The target is a transcriptional regulator from Lactobacillales, or possibly one domain of it. Its site spans helices and neighboring loops, where charged, polar and hydrophobic side chains lie close together.

Target sequence: MVRFNIKAYLMDKSLTIYRVSKESGYGYTTIHRSFNKAQSQATSLNIRDLDALARAQQMEMWQVLKELENGYQKPDPDQESLVKNKRDSKSDG

The binder is a nanobody, numbered sequentially along its chain, that starts as: QLQLVESGGGLVQAGGSMRLSCAASRNSDFILMGWHRQAPGKQRELVAKIYDDYTRYADSVKGRFTISRDNTKNTVYLQMNSLKVEDTAVYYCAAIDDITDNNYWGQGTQVTVSS

This is the structural model for those sequences.
């Protein structure tokens, strides 16, 4: 399952590929192909795509990445374990 | 210019099913499409939306309604199951054209659920 979903992100932001291309300065065909490839291959996130999304929204790339991760929907919790991760035990440096 | 044509509304008994259709006048893989509804005396609310294979639903319809898309016909469907009287509303198709960034609305189709 793909952890990051650019098309779902665009849908949730009501942001079009046209707008991303226009505001970022990257070509429409380049962005279109890259967004569709990342979706279908599920193995990588192109830094250019992250930059394009950031420029289109006047955000920094780390902020876009954070939003992409927060918009990722995991499968419903299965019945595998009730006590998930114990932890995040306090870490010490 | 994008035009949206809705069909499929009408009268149905509670517990029944109905499917709405919305055909777009242009062939485009990148139209974000969806359904809104407006009940008498209430504000228009989002029901469901779809972009490519990704879907979102209002909480009030999750598990009962399914949005889907036929890419070969530029048509989006809303399958409504287990209908309730409170689902009675005018249902509007809406789209954002990814090529022009413009918003479009259909004319609306009445859905009436009788008890």
């Amino acid at each position: 399952m793909v952890r990051f979903n650019i098309k779902a992100y665009l849908m949730d932001k009501s942001l079009t590929i046209y707008r991303v291309s226009k505001e970022s300065g990257y070509g429409y065909t380049t962005i279109h192909r890259s967004f569709n490839k990342a979706q279908s291959q599920a193995t990588s996130l192109n830094i250019r795509d992250l930059d394009a999304l950031a420029r289109a929204q006047q955000m920094e790339m780390w902020q876009v990445l954070k939003e992409l991760e927060n918009g990722y929907q995991k499968p419903d919790p299965d019945q595998e374990s009730l006590v998930k991760n114990k932890r995040d035990s306090k870490s010490d440096g | 210019q994008l035009q949206l044509v809705e069909s499929g509304g009408g009268l149905v008994q509670a517990g029944g099913s109905m499917r709405l259709s919305c055909a777009a006048s242009r062939n485009s893989d990148f139209i974000l499409m969806g359904w809104h509804r407006q009940a008498p005396g209430k504000q228009r609310e989002l029901v469901a939306k779809i972009y490519d294979d990704y879907t979102r639903y209002a909480d009030s319809v999750k598990g009962r309604f399914t949005i889907s898309r036929d890419n070969t016909k530029n048509t989006v469907y809303l399958q409504m199951n287990s209908l309730k009287v409170e689902d009675t509303a005018v249902y509007y198709c809406a789209a954002i054209d990814d090529i022009t960034d413009n918003n479009y609305w259909g004319q609306g189709t009445q859905v009436t659920v009788s008890s």

All structures and effects described here come from computation, and none has been confirmed by experiment. Each step alters the reference, the best design so far, and its substitutions are carried forward only if they improve on it.

The first step, R to P at position 56 in CDR2, is a predicted loss. R56 lies against target M11 and forms a salt bridge with target D12, whereas the variant has no reliable pose. Proline removes the charge and constrains the backbone, and either could matter.

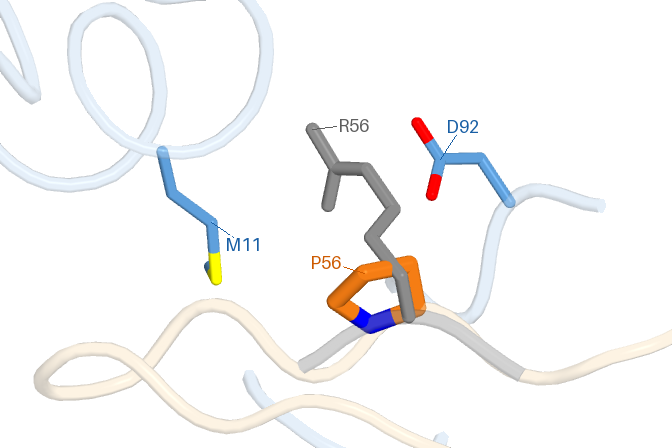
R to P at position 56 with target M11 and D92, the old side chain gray, the new one orange and the target's residues blue. In every panel, a dashed line is a polar contact in that particular model; the text follows the consensus of the predictions, so the two can differ.

The expected consequence of K to T at position 49 in CDR2, with D to K at position 98 in CDR3, is weakened binding. K49 and D98 hydrogen-bond to the target backbone at M11 and I17, respectively. The variant cannot be placed with confidence, and the two effects cannot be separated.

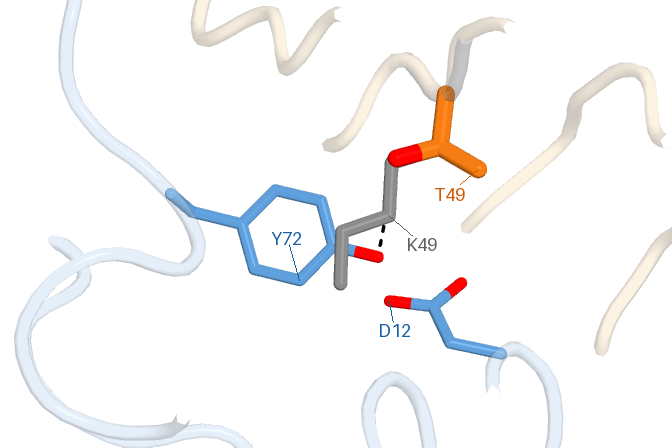
K to T at position 49, with target D12 and Y72.

With Y to M at position 54 in CDR2, predicted binding holds steady. The tyrosine hydrogen-bonds to target N5 and also touches K7, A8, M11 and Q39. Methionine keeps only K7 and A8, but the pose shifts and binder L32 and H36 reach target L82, which may compensate.

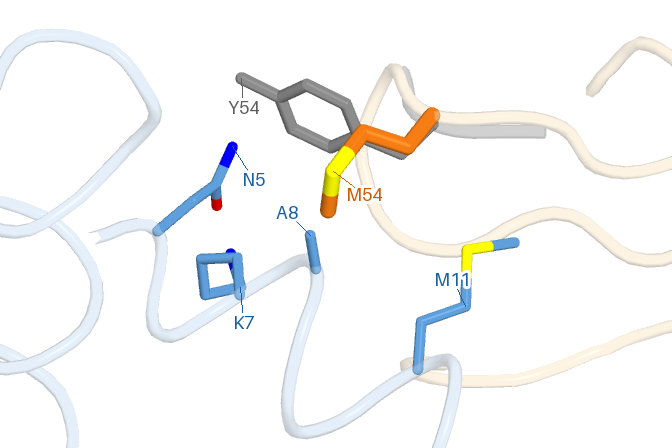
Y to M at position 54, with target N5, K7, A8 and M11.

The computed effect of D to I at position 98 is unfavorable. Isoleucine's side chain cannot reproduce the aspartate's hydrogen bond to the backbone of target I17, and no dependable pose emerges. A branched hydrocarbon probably fits poorly against this polar backbone.

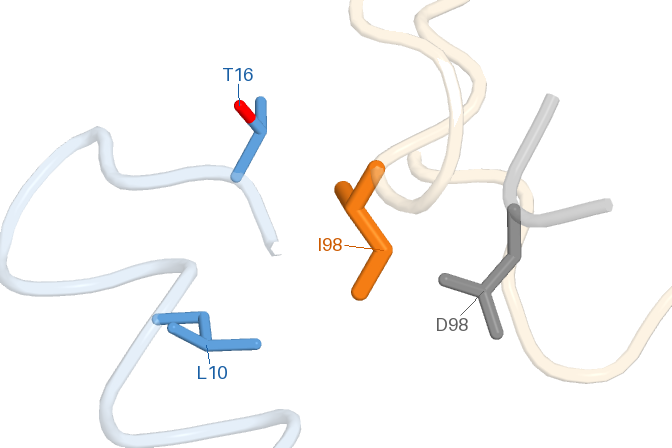
D to I at position 98, with target L10 and T16.

If the binder acquires K to L at position 49, the complex is predicted to be less stable. Lysine both rests against target M11 and hydrogen-bonds to its backbone. The variant's pose is uncertain, but the result suggests that hydrophobic contact alone is insufficient here.

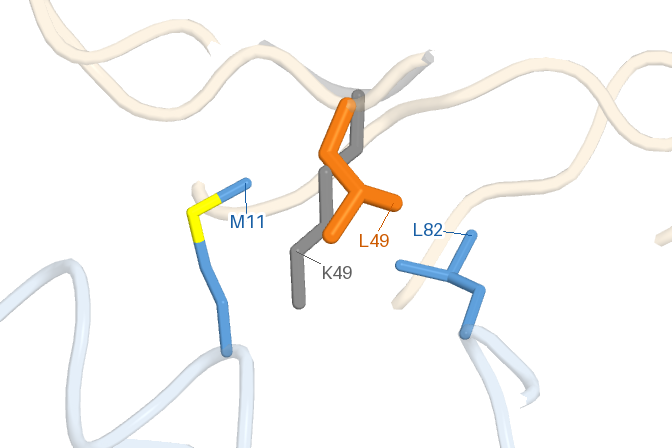
K to L at position 49, with target M11 and L82.

Swapped into the reference together, D to W at position 52 and D to W at position 98 impair predicted binding. D52, in CDR2, forms a salt bridge with target K7, while D98 bonds to target I17. Bulky indoles replace both carboxylates and leave no trustworthy pose, though either substitution could be responsible.

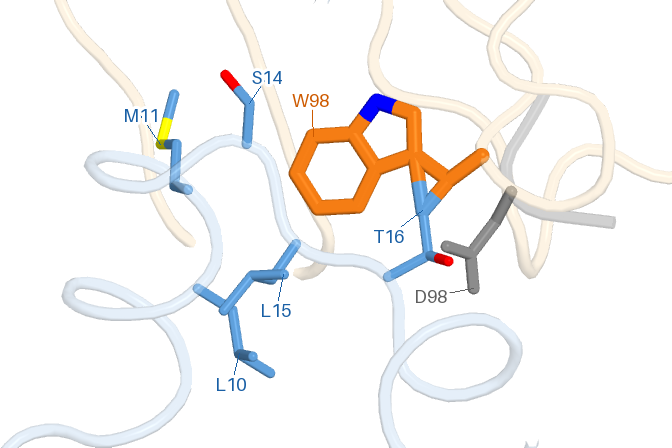
D to W at position 98, with target L10, M11, S14, L15 and T16.

Y to F at position 54, with R to L at position 56, is a computed loss. The pair removes the hydroxyl that can bond to target N5 and the charge that meets target D12, and the pose is unresolved. Since position 54 tolerates methionine, losing the arginine is the likelier cause.

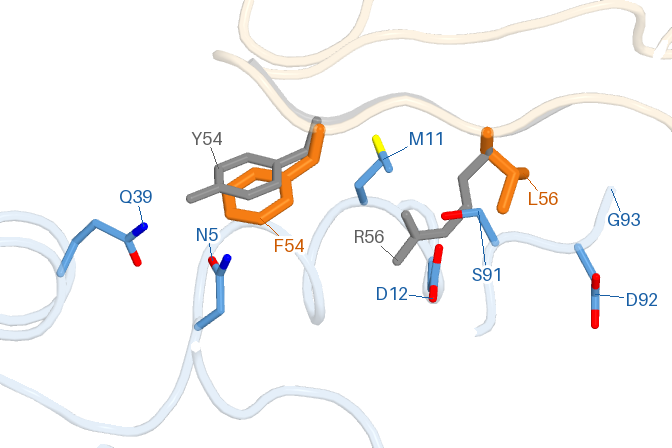
Y to F at position 54 and R to L at position 56, with target N5, M11, D12, Q39, S91, D92 and G93.

The predicted consequence of D to E at position 101 in CDR3 is preserved binding. Despite a shift in pose, glutamate keeps the hydrogen bond to target T16, the contact with Y18 and the salt bridge with R19. The carboxylate seems to matter more than the length of its stalk.

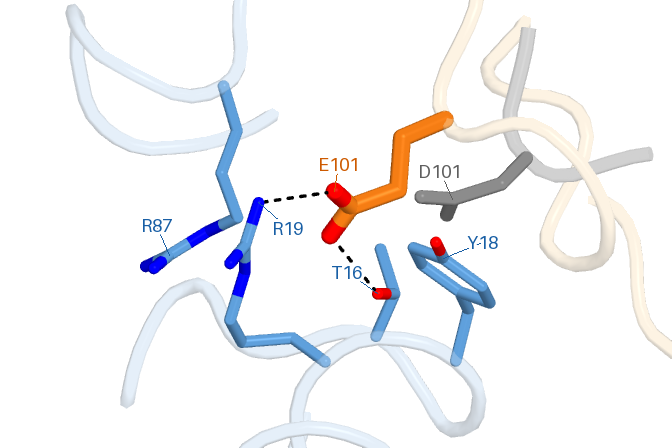
D to E at position 101, with target T16, Y18, R19 and R87.

For F to A at position 30 in CDR1, modelled binding is steady. The phenyl ring leans on target H32, while alanine has no lasting partner. As the binder shifts, its framework residues H36 and L46 meet target L82 and E80, perhaps offsetting the missing ring.

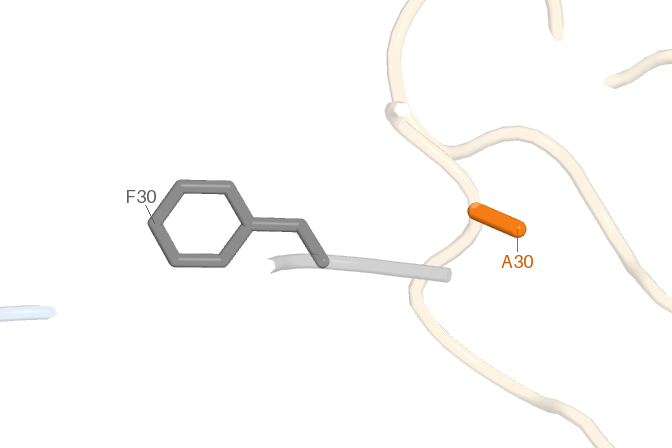
F to A at position 30, with no target residue near enough to draw.

K to R at position 49 has essentially no computed effect on binding. In a shifted pose, arginine retains the packing and backbone hydrogen bond at target M11 and adds a bond to target S14. Given the result with leucine, a long, positively charged donor appears to suit this position.

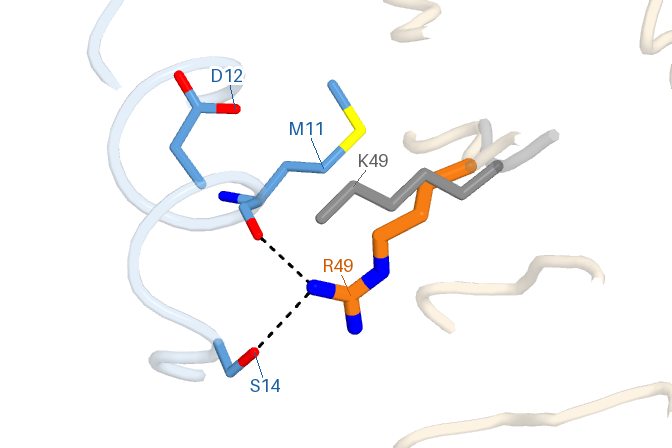
K to R at position 49, with target M11, D12 and S14.

If the binder takes on I to L at position 96 and D to G at position 98, the complex is expected to be about as stable as before. I96 only grazes target T16, whereas leucine settles against T16 and V83. Glycine gives up the bond to target I17, and the pose moves to bring binder L32 and H36 onto target L82. The aspartate is thus replaceable in this setting, perhaps because glycine adds no bulk or because the new contacts compensate.

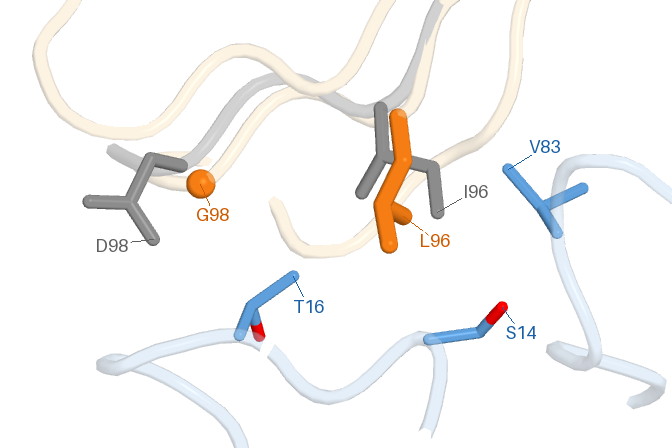
I to L at position 96 and D to G at position 98, with target S14, T16 and V83.

Introduced into the reference, L to M at position 32 in CDR1 boosts predicted binding. Leucine contacts only target M11, while methionine reaches L10, M11 and S14. The pose shifts, placing binder H36 against target S81 and L82, and binder K49 against L82. The flexible, unbranched chain probably follows this surface more closely. The variant becomes the reference.

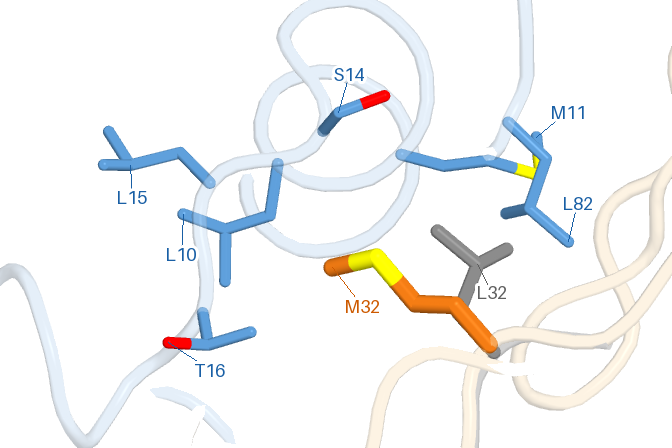
L to M at position 32, with target L10, M11, S14, L15, T16 and L82.

I to R at position 99 in CDR3 is predicted to be neutral. Isoleucine skims target Y18 and Y28, while arginine lies against Y28, and binder I96 gains contact with target V83. The contacts do not explain why this extra packing brings no benefit.

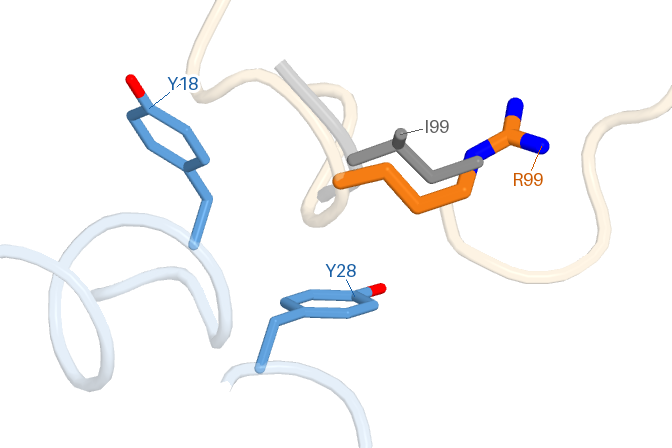
I to R at position 99, with target Y18 and Y28.

The computed consequence of D to L at position 52, with R to N at position 56, is greatly weakened binding. Neutral side chains cannot sustain the salt bridges to target K7 and D12, and no credible pose remains. Charge pairing along this helix appears important, although the share of each bridge is unknown.

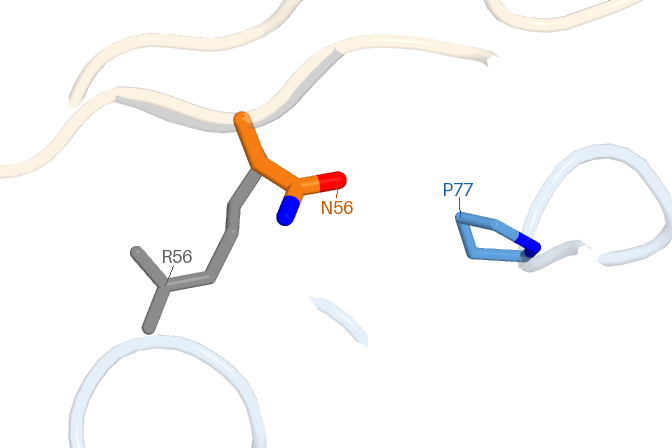
R to N at position 56, with target P77.

With F to D at position 30 and Y to S at position 54, predicted binding improves. Aspartate trades ring packing on target H32 for a hydrogen bond. Serine keeps a bond to target N5 and contact with A8, but releases K7 and Q39. Elsewhere, binder D98 gains a hydrogen bond to target Y28. Small polar groups may suit these polar partners, but neither substitution can be credited alone. Both join M32 in the reference.

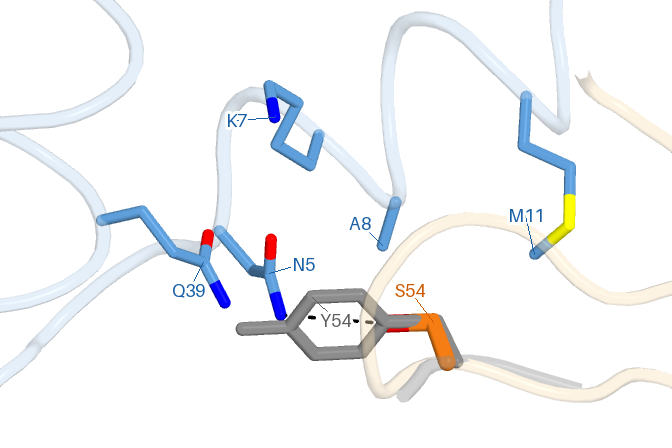
Y to S at position 54, with target N5, K7, A8, M11 and Q39.

The modelled effect of I to E at position 96 is strongly unfavorable. Isoleucine now sits against target S14 and T16, and the glutamate variant cannot be positioned reliably. Since leucine is tolerated in an earlier pair, the cost of burying a charge is a plausible explanation.

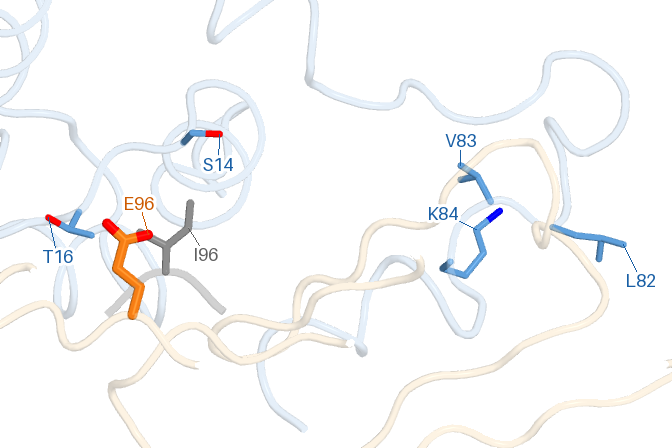
I to E at position 96, with target S14, T16, L82, V83 and K84.

If the binder acquires Y to R at position 51 and S to Y at position 54, the complex is predicted to be far less stable. Arginine keeps Y51's contacts with target K7, L10 and M11 and adds a backbone bond at L15, but puts a positive charge beside K7. Binder Y54 regains target K7, while binder M32 loses target L10. Repulsion is a likely cause, though the step does not isolate it.

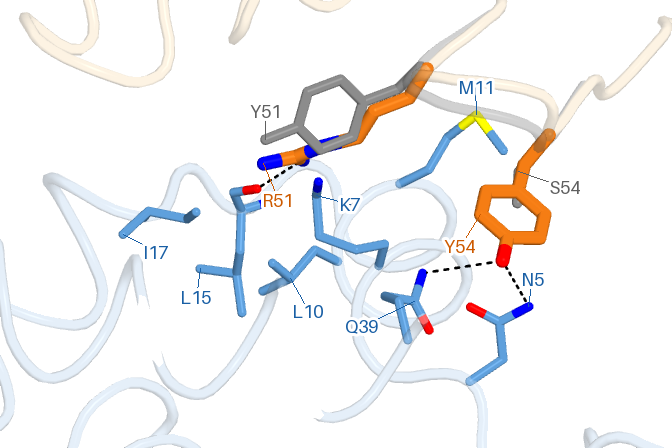
Y to R at position 51 and S to Y at position 54, with target N5, K7, L10, M11, L15, I17 and Q39.

Placed in the reference, A to Y at position 94, at the base of CDR3, impairs computed binding. Alanine lightly brushes target L82 and V83, while tyrosine finds no consistent partner. The pose shifts, with binder H36 and L46 losing target L82, and L46 also losing target E80. The large ring may crowd this target loop away from the framework.

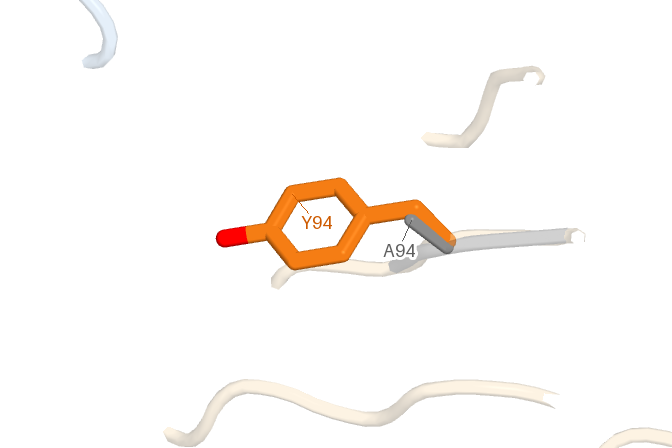
A to Y at position 94, with no target residue near enough to draw.

T to P at position 100 in CDR3 is a predicted gain. Threonine hardly reaches target Y18, whereas proline rests against it. Binder M32, H36 and D98 gain packing with target T16, S81 and Y28, respectively, while some packing elsewhere lapses. Proline often pairs well with aromatic rings and may also steady the loop. The substitution is kept.

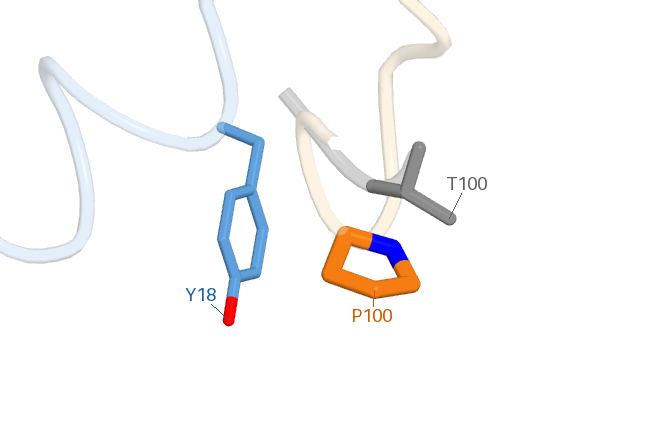
T to P at position 100, with target Y18.

The best design carries D30, M32, S54 and P100. It is predicted to bind far better than the starting nanobody, with a confidently modelled interface.

Final sequence: QLQLVESGGGLVQAGGSMRLSCAASRNSDDIMMGWHRQAPGKQRELVAKIYDDSTRYADSVKGRFTISRDNTKNTVYLQMNSLKVEDTAVYYCAAIDDIPDNNYWGQGTQVTVSS

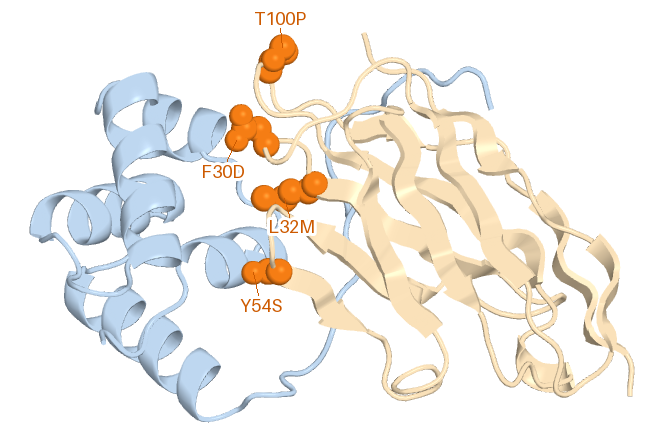
The whole final complex, with the target pale blue, the binder pale orange and the side chains that differ from the start as orange spheres.

The predictions favor a binder that surrounds target M11 and matches the charges on either side. That means a flexible methionine at binder position 32, lysine or arginine at 49 and tyrosine at 51, with D52 and R56 facing target K7 and D12. Positions 30 and 54 need no aromatic ring, and aspartate and serine there are favored as a pair.

In CDR3, the predictions favor an aliphatic residue at 96, aspartate at 98 near target Y18 and Y28, proline at 100 against target Y18, and either acidic residue at 101 for target T16 and R19. A small residue at 94 appears to let the framework meet the target loop from E80 to V83. They disfavor removing the CDR2 charges, placing a positive charge beside target K7, introducing an acid at 96, and putting bulky side chains at 94 or 98.